A tryptophan on one strand of the target, lying against three residues of the starting binder's second helix, is the landmark of this site. The target is the regulator of nucleoside diphosphate kinase from Flavobacteriaceae (possibly a single domain of it), and the binder is a 73-residue helical miniprotein. All structures here are computer models, and the effects on binding are predicted from them, not measured.

Target sequence: MKYGSLILEKKEYIILKRLLNLSANYKEDTRKYSIKRLEAELKNAVINDDELVPLDVVRFNSEITVATDDGWKNTFELVTPNEKNYQNNKVSVLTPMGSAVMGYAQDDIIDWEFPGGIKKLRIVNVKQNKSNKHYQL

Starting binder: SYAPFERLLDEFLRTGDEGALLLVWAFSPSAEILQRLLRAARRRADPEARRALDIWLRWTDGQVAEIRREAGQ

Predicted complex (target, then binder):
């Protein structure tokens, strides 16, 4: 873990906590384990103002490339559930993948639980798309 | 719409790329929807694809059954 903890922007942290609270009683979802893991990791997260969040940290609207040791690789944009669009690779933070990567940094390696085992999920690249508009003003 | 997941399952059935199965699971909305999608793909699968789908279905079926038991308590 590059920065020693998850790092989140203040407003995004509030949004994420609200989303997790709304999903706290989900017994029927494949993401139950992933959501509980994210909730535990948030207890020690560093919460920063927007300008202090490193540019290689996964945030809402980041474009992320992930890979496994067996050569599997995928690129997606991390979004809130209301913005999900699987045809355009917009993936909700409440999915098994989205919840696994939120607040991690480029080059981090995550133990990610799959049917039949655990895979090493590596964050290969993080690109900030919409947050850059605010910085550039 | 589940059309993007159906396209990934069609790709898996055509190519044998289990990376497509991983995406369906990783981005799936719920265990019950995933179960429905995997079962539909299984009905169209050749024997090799069916064996791969059965690994994911055993896990998924178990999760759906657990959810239903907890909901019925």
């Amino acid at each position: 873990m590059k920065y020693g903890s998850l790092i989140l922007e203040k407003k995004e942290y509030i949004i994420l906590k609200r989303l997790l609270n709304l999903s706290a009683n989900y017994k029927e979802d494949t993401r139950k384990y992933s959501i509980k893991r994210l909730e535990a990791e948030l207890k020690n997260a560093v919460i920063n103002d927007d300008e202090l969040v490193p540019l290689d940290v996964v945030r809402f609207n980041s474009e992320i490339t992930v890979a496994t040791d067996d050569g599997w690789k995928n690129t997606f944009e991390l979004v809130t559930p209301n913005e999900k669009n699987y045809q355009n690779n917009k993936v909700s933070v409440l999915t098994p993948m989205g919840s696994a990567v939120m607040g991690y940094a480029q080059d981090d390696i995550i133990d990610w639980e799959f049917p039949g085992g655990i895979k090493k999920l590596r964050i290969v690249n993080v690109k900030q798309n919409k947050s850059n508009k605010h910085y550039q003003l | 719409s589940y059309a993007p997941f159906e396209r990934l399952l069609d790709e898996f059935l055509r190519t044998g790329d289990e990376g497509a199965l991983l995406l369906v699971w990783a981005f799936s909305p719920s265990a019950e929807i995933l179960q429905r999608l995997l079962r539909a793909a299984r009905r169209r699968a050749d024997p090799e694809a069916r064996r791969a789908l059965d690994i994911w279905l055993r896990w998924t079926d178990g999760q759906v059954a657990e959810i239903r038991r907890e909901a019925g308590q």

Every mutation is in the binder, and each round is built on and compared with the current lead.

## Round 1: position 26

p.Ala26Tyr is predicted to bind worse. In helix 2, Ala26 sits against target Met97 and Trp112 and shares a backbone hydrogen bond with Met97. The variant gives no reliable pose, so crowding by the ring is only an inference.

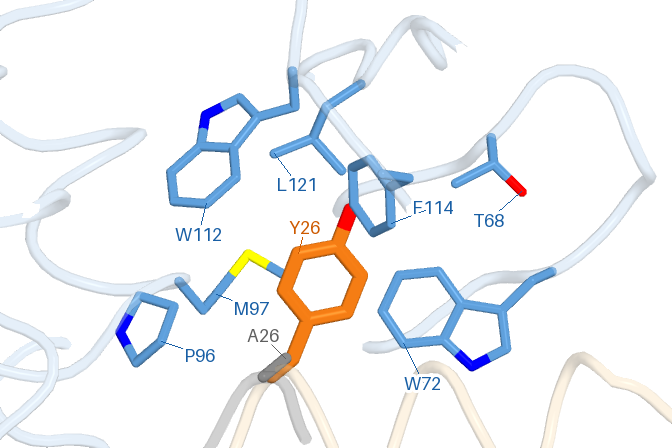
p.Ala26Tyr, old side chain in gray and new in orange, with target Trp72, Met97 and Trp112 in blue. Each close-up shows one of several predicted models, with close polar atoms joined by dashes; the text counts only contacts that most of the models share.

## Round 2: positions 5 and 22

Together, p.Phe5Tyr and p.Leu22Ile are expected to hurt. Phe5 in helix 1 rests on target Tyr86, while Leu22 in helix 2 meets target Trp72, Trp112 and Phe114. The double mutant cannot be placed confidently, and neither the added hydroxyl nor the shifted branch can be blamed alone.

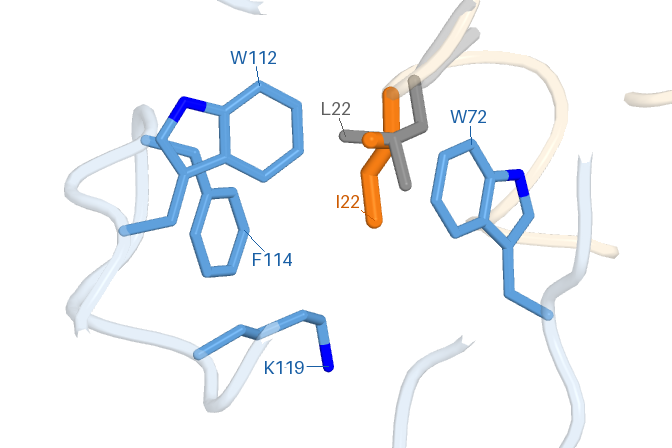
p.Leu22Ile with target Trp72, Trp112 and Phe114.

## Round 3: position 32

p.Glu32Phe is predicted to bind better and becomes the current lead. Glu32 in helix 3 has no stable partner, and phenylalanine only grazes target Asp29. Nearby, binder Ser28 and Ser30 gain hydrogen bonds to target Arg31 and Asp29, respectively. Removing a negative charge may let this acidic target loop settle closer.

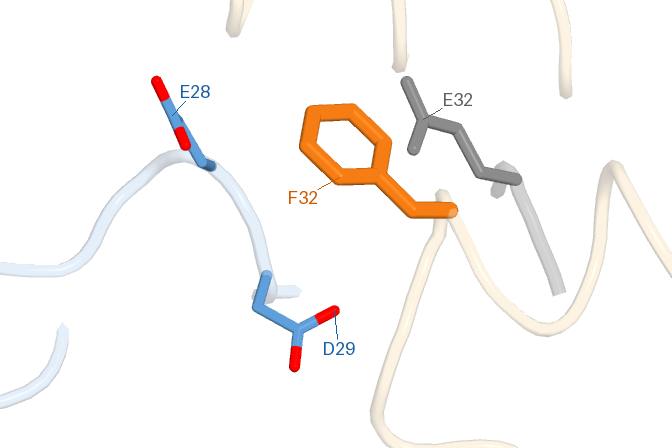
p.Glu32Phe with target Glu28 and Asp29.

## Round 4: position 28

p.Ser28Met is expected to help and is kept. In the loop after helix 2, both residues make the same backbone hydrogen bond to target Arg31, so the contacts leave the gain unexplained.

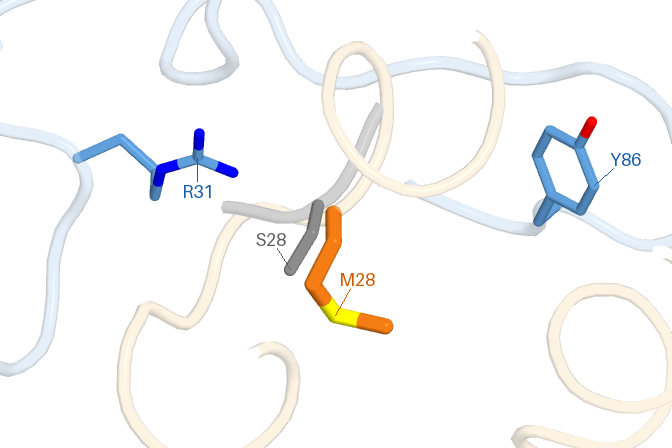
p.Ser28Met with target Arg31 and Tyr86.

## Round 5: positions 28 and 59

Predicted binding is far worse with p.Met28Trp plus p.Trp59Phe. Trp28 loses the bond to target Arg31. In helix 4, Trp59 spans target Tyr33, Glu113 and Pro115, whereas the smaller phenylalanine reaches only Pro115. Either loss could matter, and a contact gained between binder Leu22 and target Phe114 does not compensate.

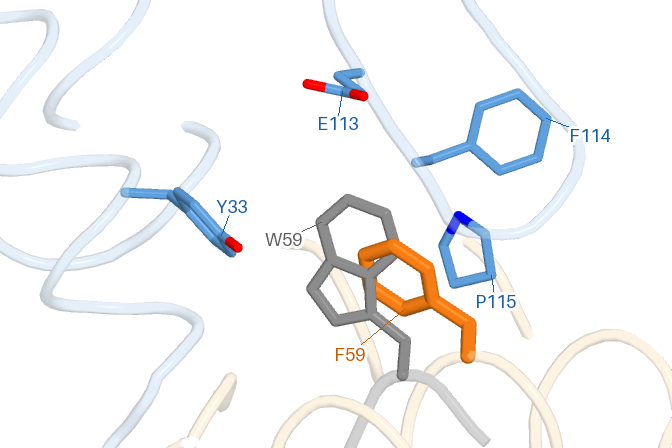
p.Trp59Phe with target Tyr33, Glu113 and Pro115.

## Round 6: position 29

p.Pro29Lys is expected to hurt badly. The loop proline lies against target Lys84 and Thr95. Lysine trades that packing for a positive charge near Lys84, suggesting repulsion, perhaps compounded by a floppier loop.

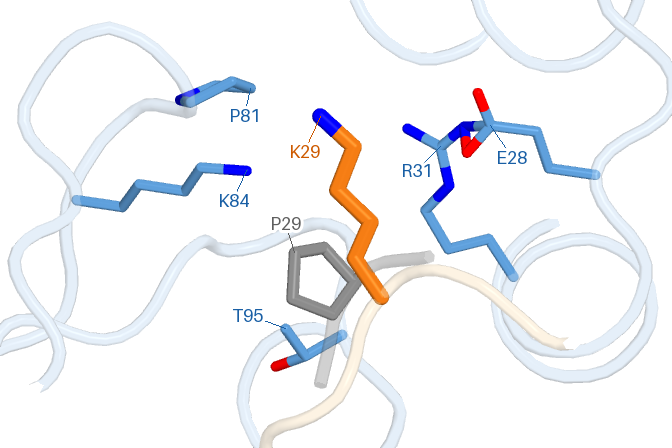
p.Pro29Lys with target Lys84 and Thr95.

## Round 7: position 56

With p.Trp56Tyr, the design is predicted to bind better and takes the lead. This helix 4 position keeps target Pro115 but releases Phe114. Binder Leu22 picks up target Phe114 and Lys119, and binder Pro29 gains target Tyr86. The smaller ring may allow the rest of the interface to seat more closely.

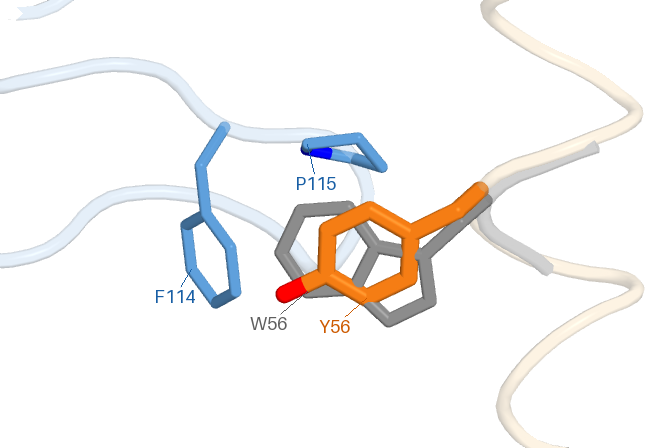
p.Trp56Tyr with target Phe114 and Pro115.

## Round 8: position 55

p.Ile55Ser leaves predicted binding about the same and is not kept. Isoleucine in helix 4 leans on target Pro115, which serine merely brushes, while binder Ile67 gains target Asp29. The packing at position 55 appears dispensable.

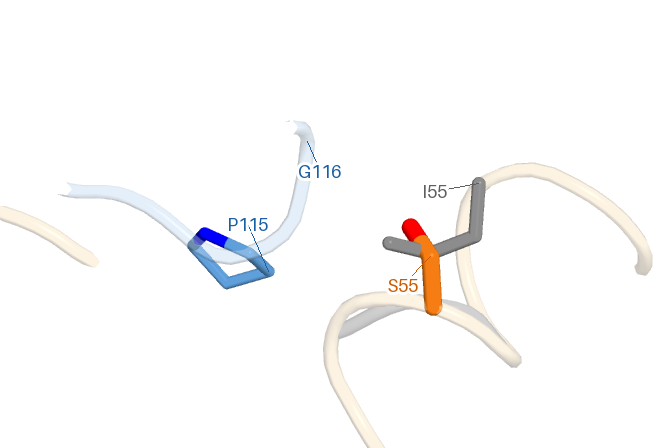
p.Ile55Ser with target Pro115 and Gly116.

## Round 9: position 28

p.Met28Asp is predicted to bind worse. The backbone bond to target Arg31 gives way to glancing contacts. Binder Trp25 also loses Arg31 and binder Pro29 loses target Lys84, although binder Glu66 gains a salt bridge to target Lys32. A carboxylate near target Asp29 may unsettle the loop.

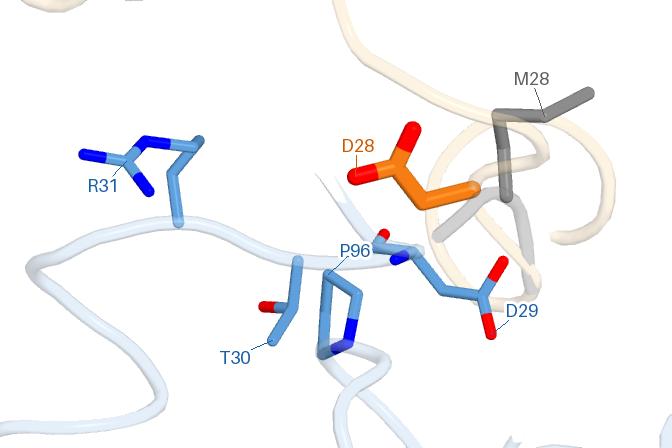
p.Met28Asp with target Asp29, Arg31 and Pro96.

## Round 10: positions 26 and 31

Combining p.Ala26Val with p.Ala31Arg is expected to hurt greatly. Valine adds packing but loses the backbone bond with target Met97, and arginine in helix 3 loses alanine's backbone bond to target Asp29. Binder Trp25 and Leu22 also let go of target Arg31 and Lys119, respectively. Bulk may hold the backbones apart, though the two effects cannot be separated.

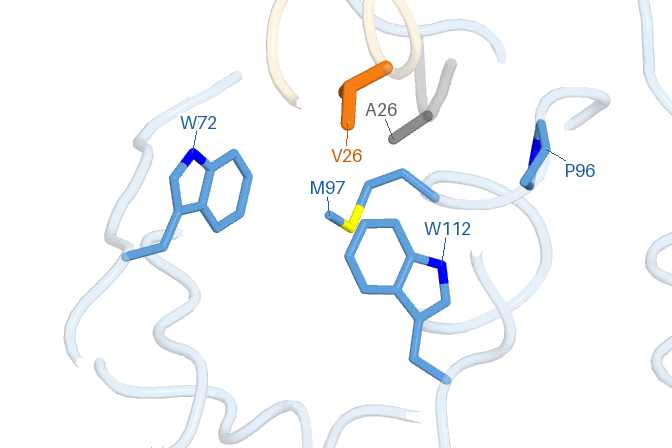
p.Ala26Val with target Trp72, Met97 and Trp112.

## Round 11: position 25

The p.Trp25Gln variant is predicted to bind worse. From helix 2, tryptophan covers target Arg31, Pro96, Trp112, Phe114 and Pro115. Glutamine retains only the Pro115 contact and the backbone bond to Arg31. Polar contacts appear elsewhere as other packing disappears, but they apparently cannot replace the broad indole surface.

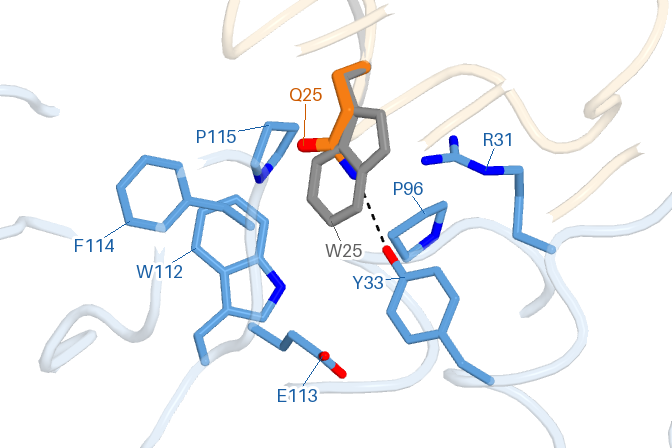
p.Trp25Gln with target Arg31, Pro96, Trp112, Phe114 and Pro115.

## Round 12: position 19

p.Gly19Ala is expected to make little difference, so glycine stays. Its backbone hydrogen bond from helix 2 to target Trp72 fades to a light touch with alanine, suggesting that this bond is not essential.

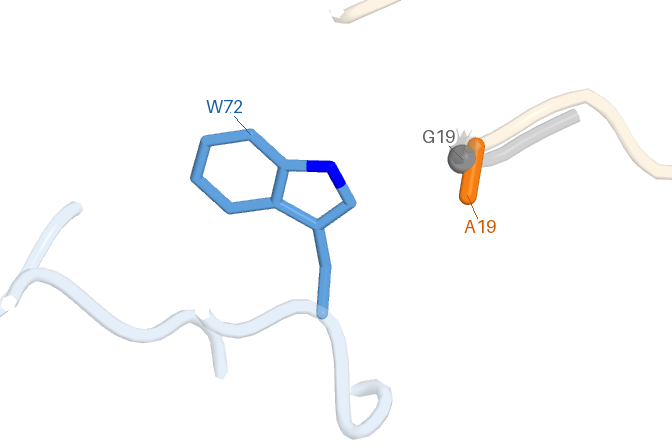
p.Gly19Ala with target Trp72.

## Round 13: position 67

No real change in binding is predicted for p.Ile67Met, which is set aside. This helix 4 side chain moves from target Lys32 to Asp29, and binder Gln63 loses its hydrogen bond to target Arg31 without evident cost.

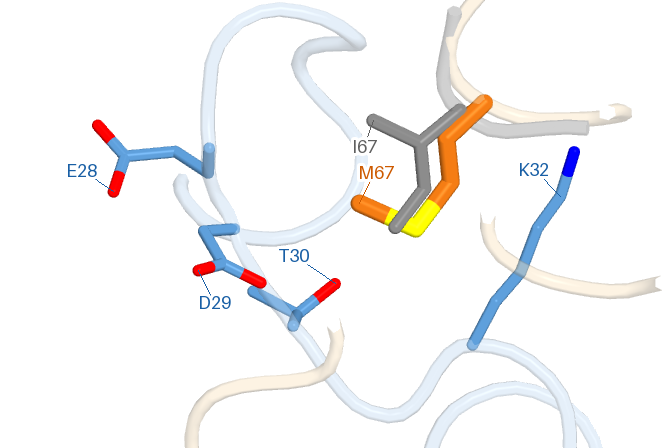
p.Ile67Met with target Asp29 and Lys32.

## Round 14: positions 1 and 2

The pair p.Ser1Asp and p.Tyr2Leu is predicted to bind about as well as the current lead, which stands. Ser1 skims target Tyr86 and Gln87, and Tyr2 rests on Tyr86. Neither replacement holds a contact, so the binder's tip probably contributes little.

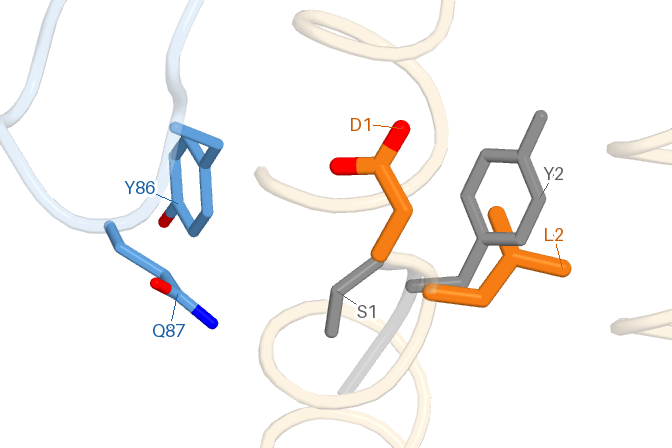
p.Ser1Asp and p.Tyr2Leu with target Tyr86 and Gln87.

## Round 15: position 67

p.Ile67Leu is expected to be neutral and is not carried forward. Both isomers lie against target Lys32. Taken with methionine, this suggests a position tolerant of different hydrophobic shapes.

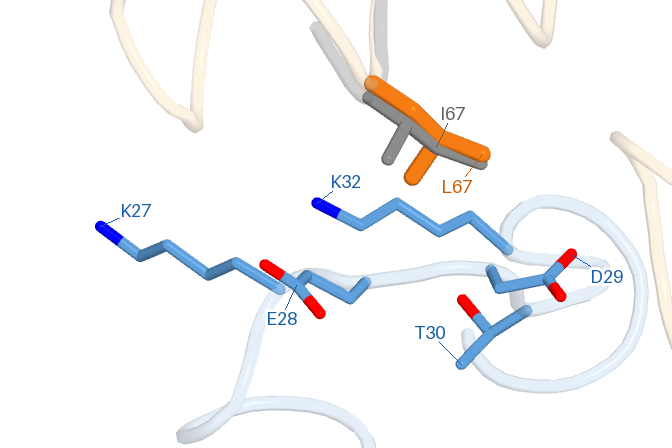
p.Ile67Leu with target Asp29, Thr30 and Lys32.

## Round 16: position 5

p.Phe5Gln is expected to hurt. Glutamine still meets target Tyr86, but binder Pro29 loses target Lys84 and Tyr86, and binder Trp25 stops packing against target Arg31. Binder Glu70 does gain target Lys32. The phenyl ring may help organize the contacts around Tyr86 in a way a flexible amide cannot.

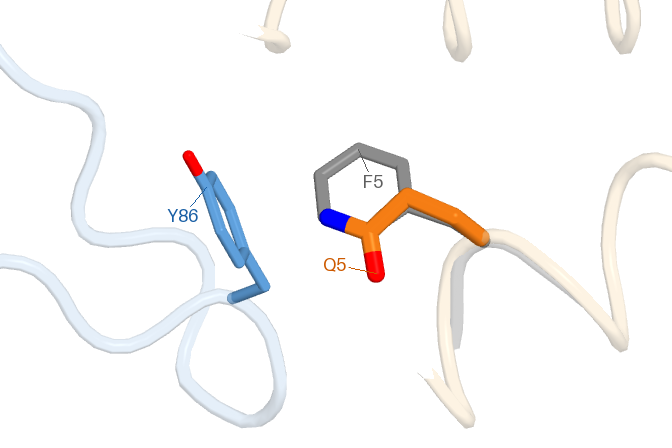
p.Phe5Gln with target Tyr86.

## Round 17: positions 23 and 63

With p.Leu23Thr and p.Gln63Glu, the design is predicted to bind better, and both are kept. In helix 2, threonine exchanges leucine's packing against target Trp72 and Asn74 for a hydrogen bond to Trp72. In helix 4, glutamate turns a hydrogen bond with target Arg31 into a salt bridge, lies against target Arg31 and Tyr33, and bonds to the backbone of target Lys32.

Nearby contacts rearrange: binder Phe27 gains target Trp72, and backbone bonds form to target Thr30 and Tyr33 while two bonds to target Asp29 vanish. An acid plausibly suits this basic stretch, but neither mutation is tested alone.

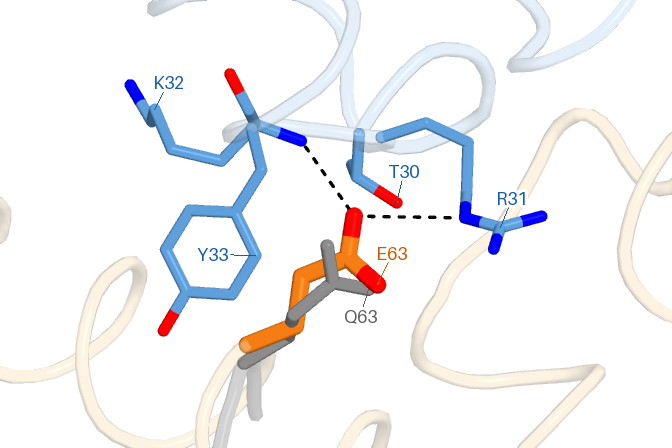
p.Gln63Glu with target Arg31, Lys32 and Tyr33.

## Round 18: position 7

p.Arg7Gln is predicted to bind far worse. Neither residue at this helix 1 position holds a target contact, yet distant binder Ile67 loses target Lys32, and binder Glu70 loses its salt bridge to target Lys36. Local contacts do not explain this, though an effect on the binder's own fold is possible.

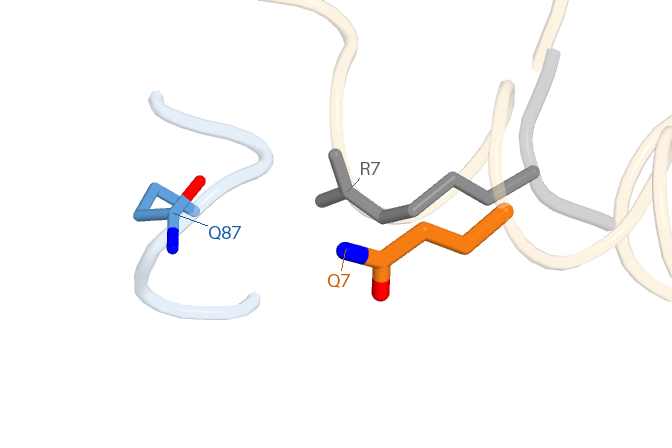
p.Arg7Gln with target Gln87.

## Round 19: positions 19 and 32

Taken together, p.Gly19Leu and p.Phe32Gln are expected neither to help nor to hurt, and are not kept. Leucine preserves the backbone bond to target Trp72 and adds packing, while position 32 shifts from target Thr30 to Asp29. Losses elsewhere, including binder Ala26's packing against target Met97 and the salt bridge to target Lys36, may offset the new contacts.

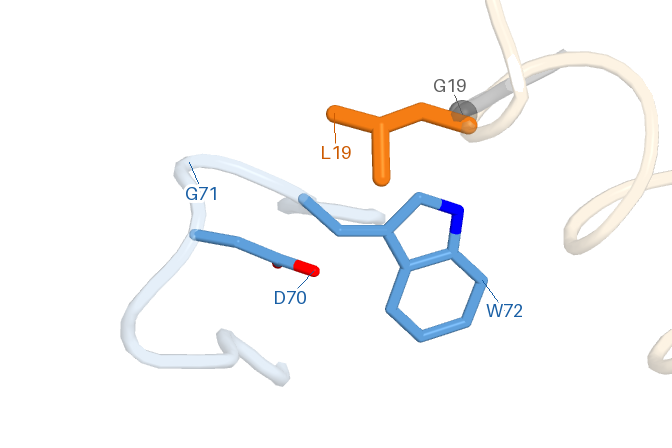
p.Gly19Leu with target Asp70, Gly71 and Trp72.

## What the predictions favor

The best design is the round 17 lead, carrying p.Leu23Thr, p.Ser28Met, p.Glu32Phe, p.Trp56Tyr and p.Gln63Glu. It is predicted to bind far better than the start, with a confidently modelled interface.

Final binder: SYAPFERLLDEFLRTGDEGALLTVWAFMPSAFILQRLLRAARRRADPEARRALDIYLRWTDGEVAEIRREAGQ

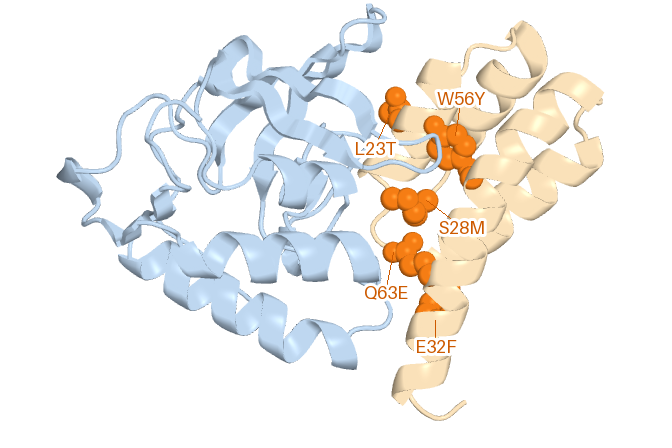
The whole final complex, with the target pale blue, the binder pale orange and side chains that differ from the start as orange spheres.

The predictions favor a hydrophobic helix 2, with binder Leu22, Trp25 and Phe27 covering the patch around target Trp72, Met97, Trp112 and Phe114, and a small Ala26 bonding to the Met97 backbone. Flanking this, they favor binder Phe5 against target Tyr86, and tyrosine over tryptophan at binder position 56, next to Trp59 on target Pro115.

Facing the target's acidic loop, the binder fares best with Met28, Pro29 and an uncharged residue at 32. Binder Glu63, opposite target Arg31, is favored in combination with Thr23. Binder positions 1, 2, 19, 55 and 67 tolerate the substitutions tried. In the binder, the predictions argue against bulk at 26, aspartate at 28, lysine at 29 and glutamine in place of the rings at 5 or 25, and they favor keeping Arg7 even though it has no stable partner on the target.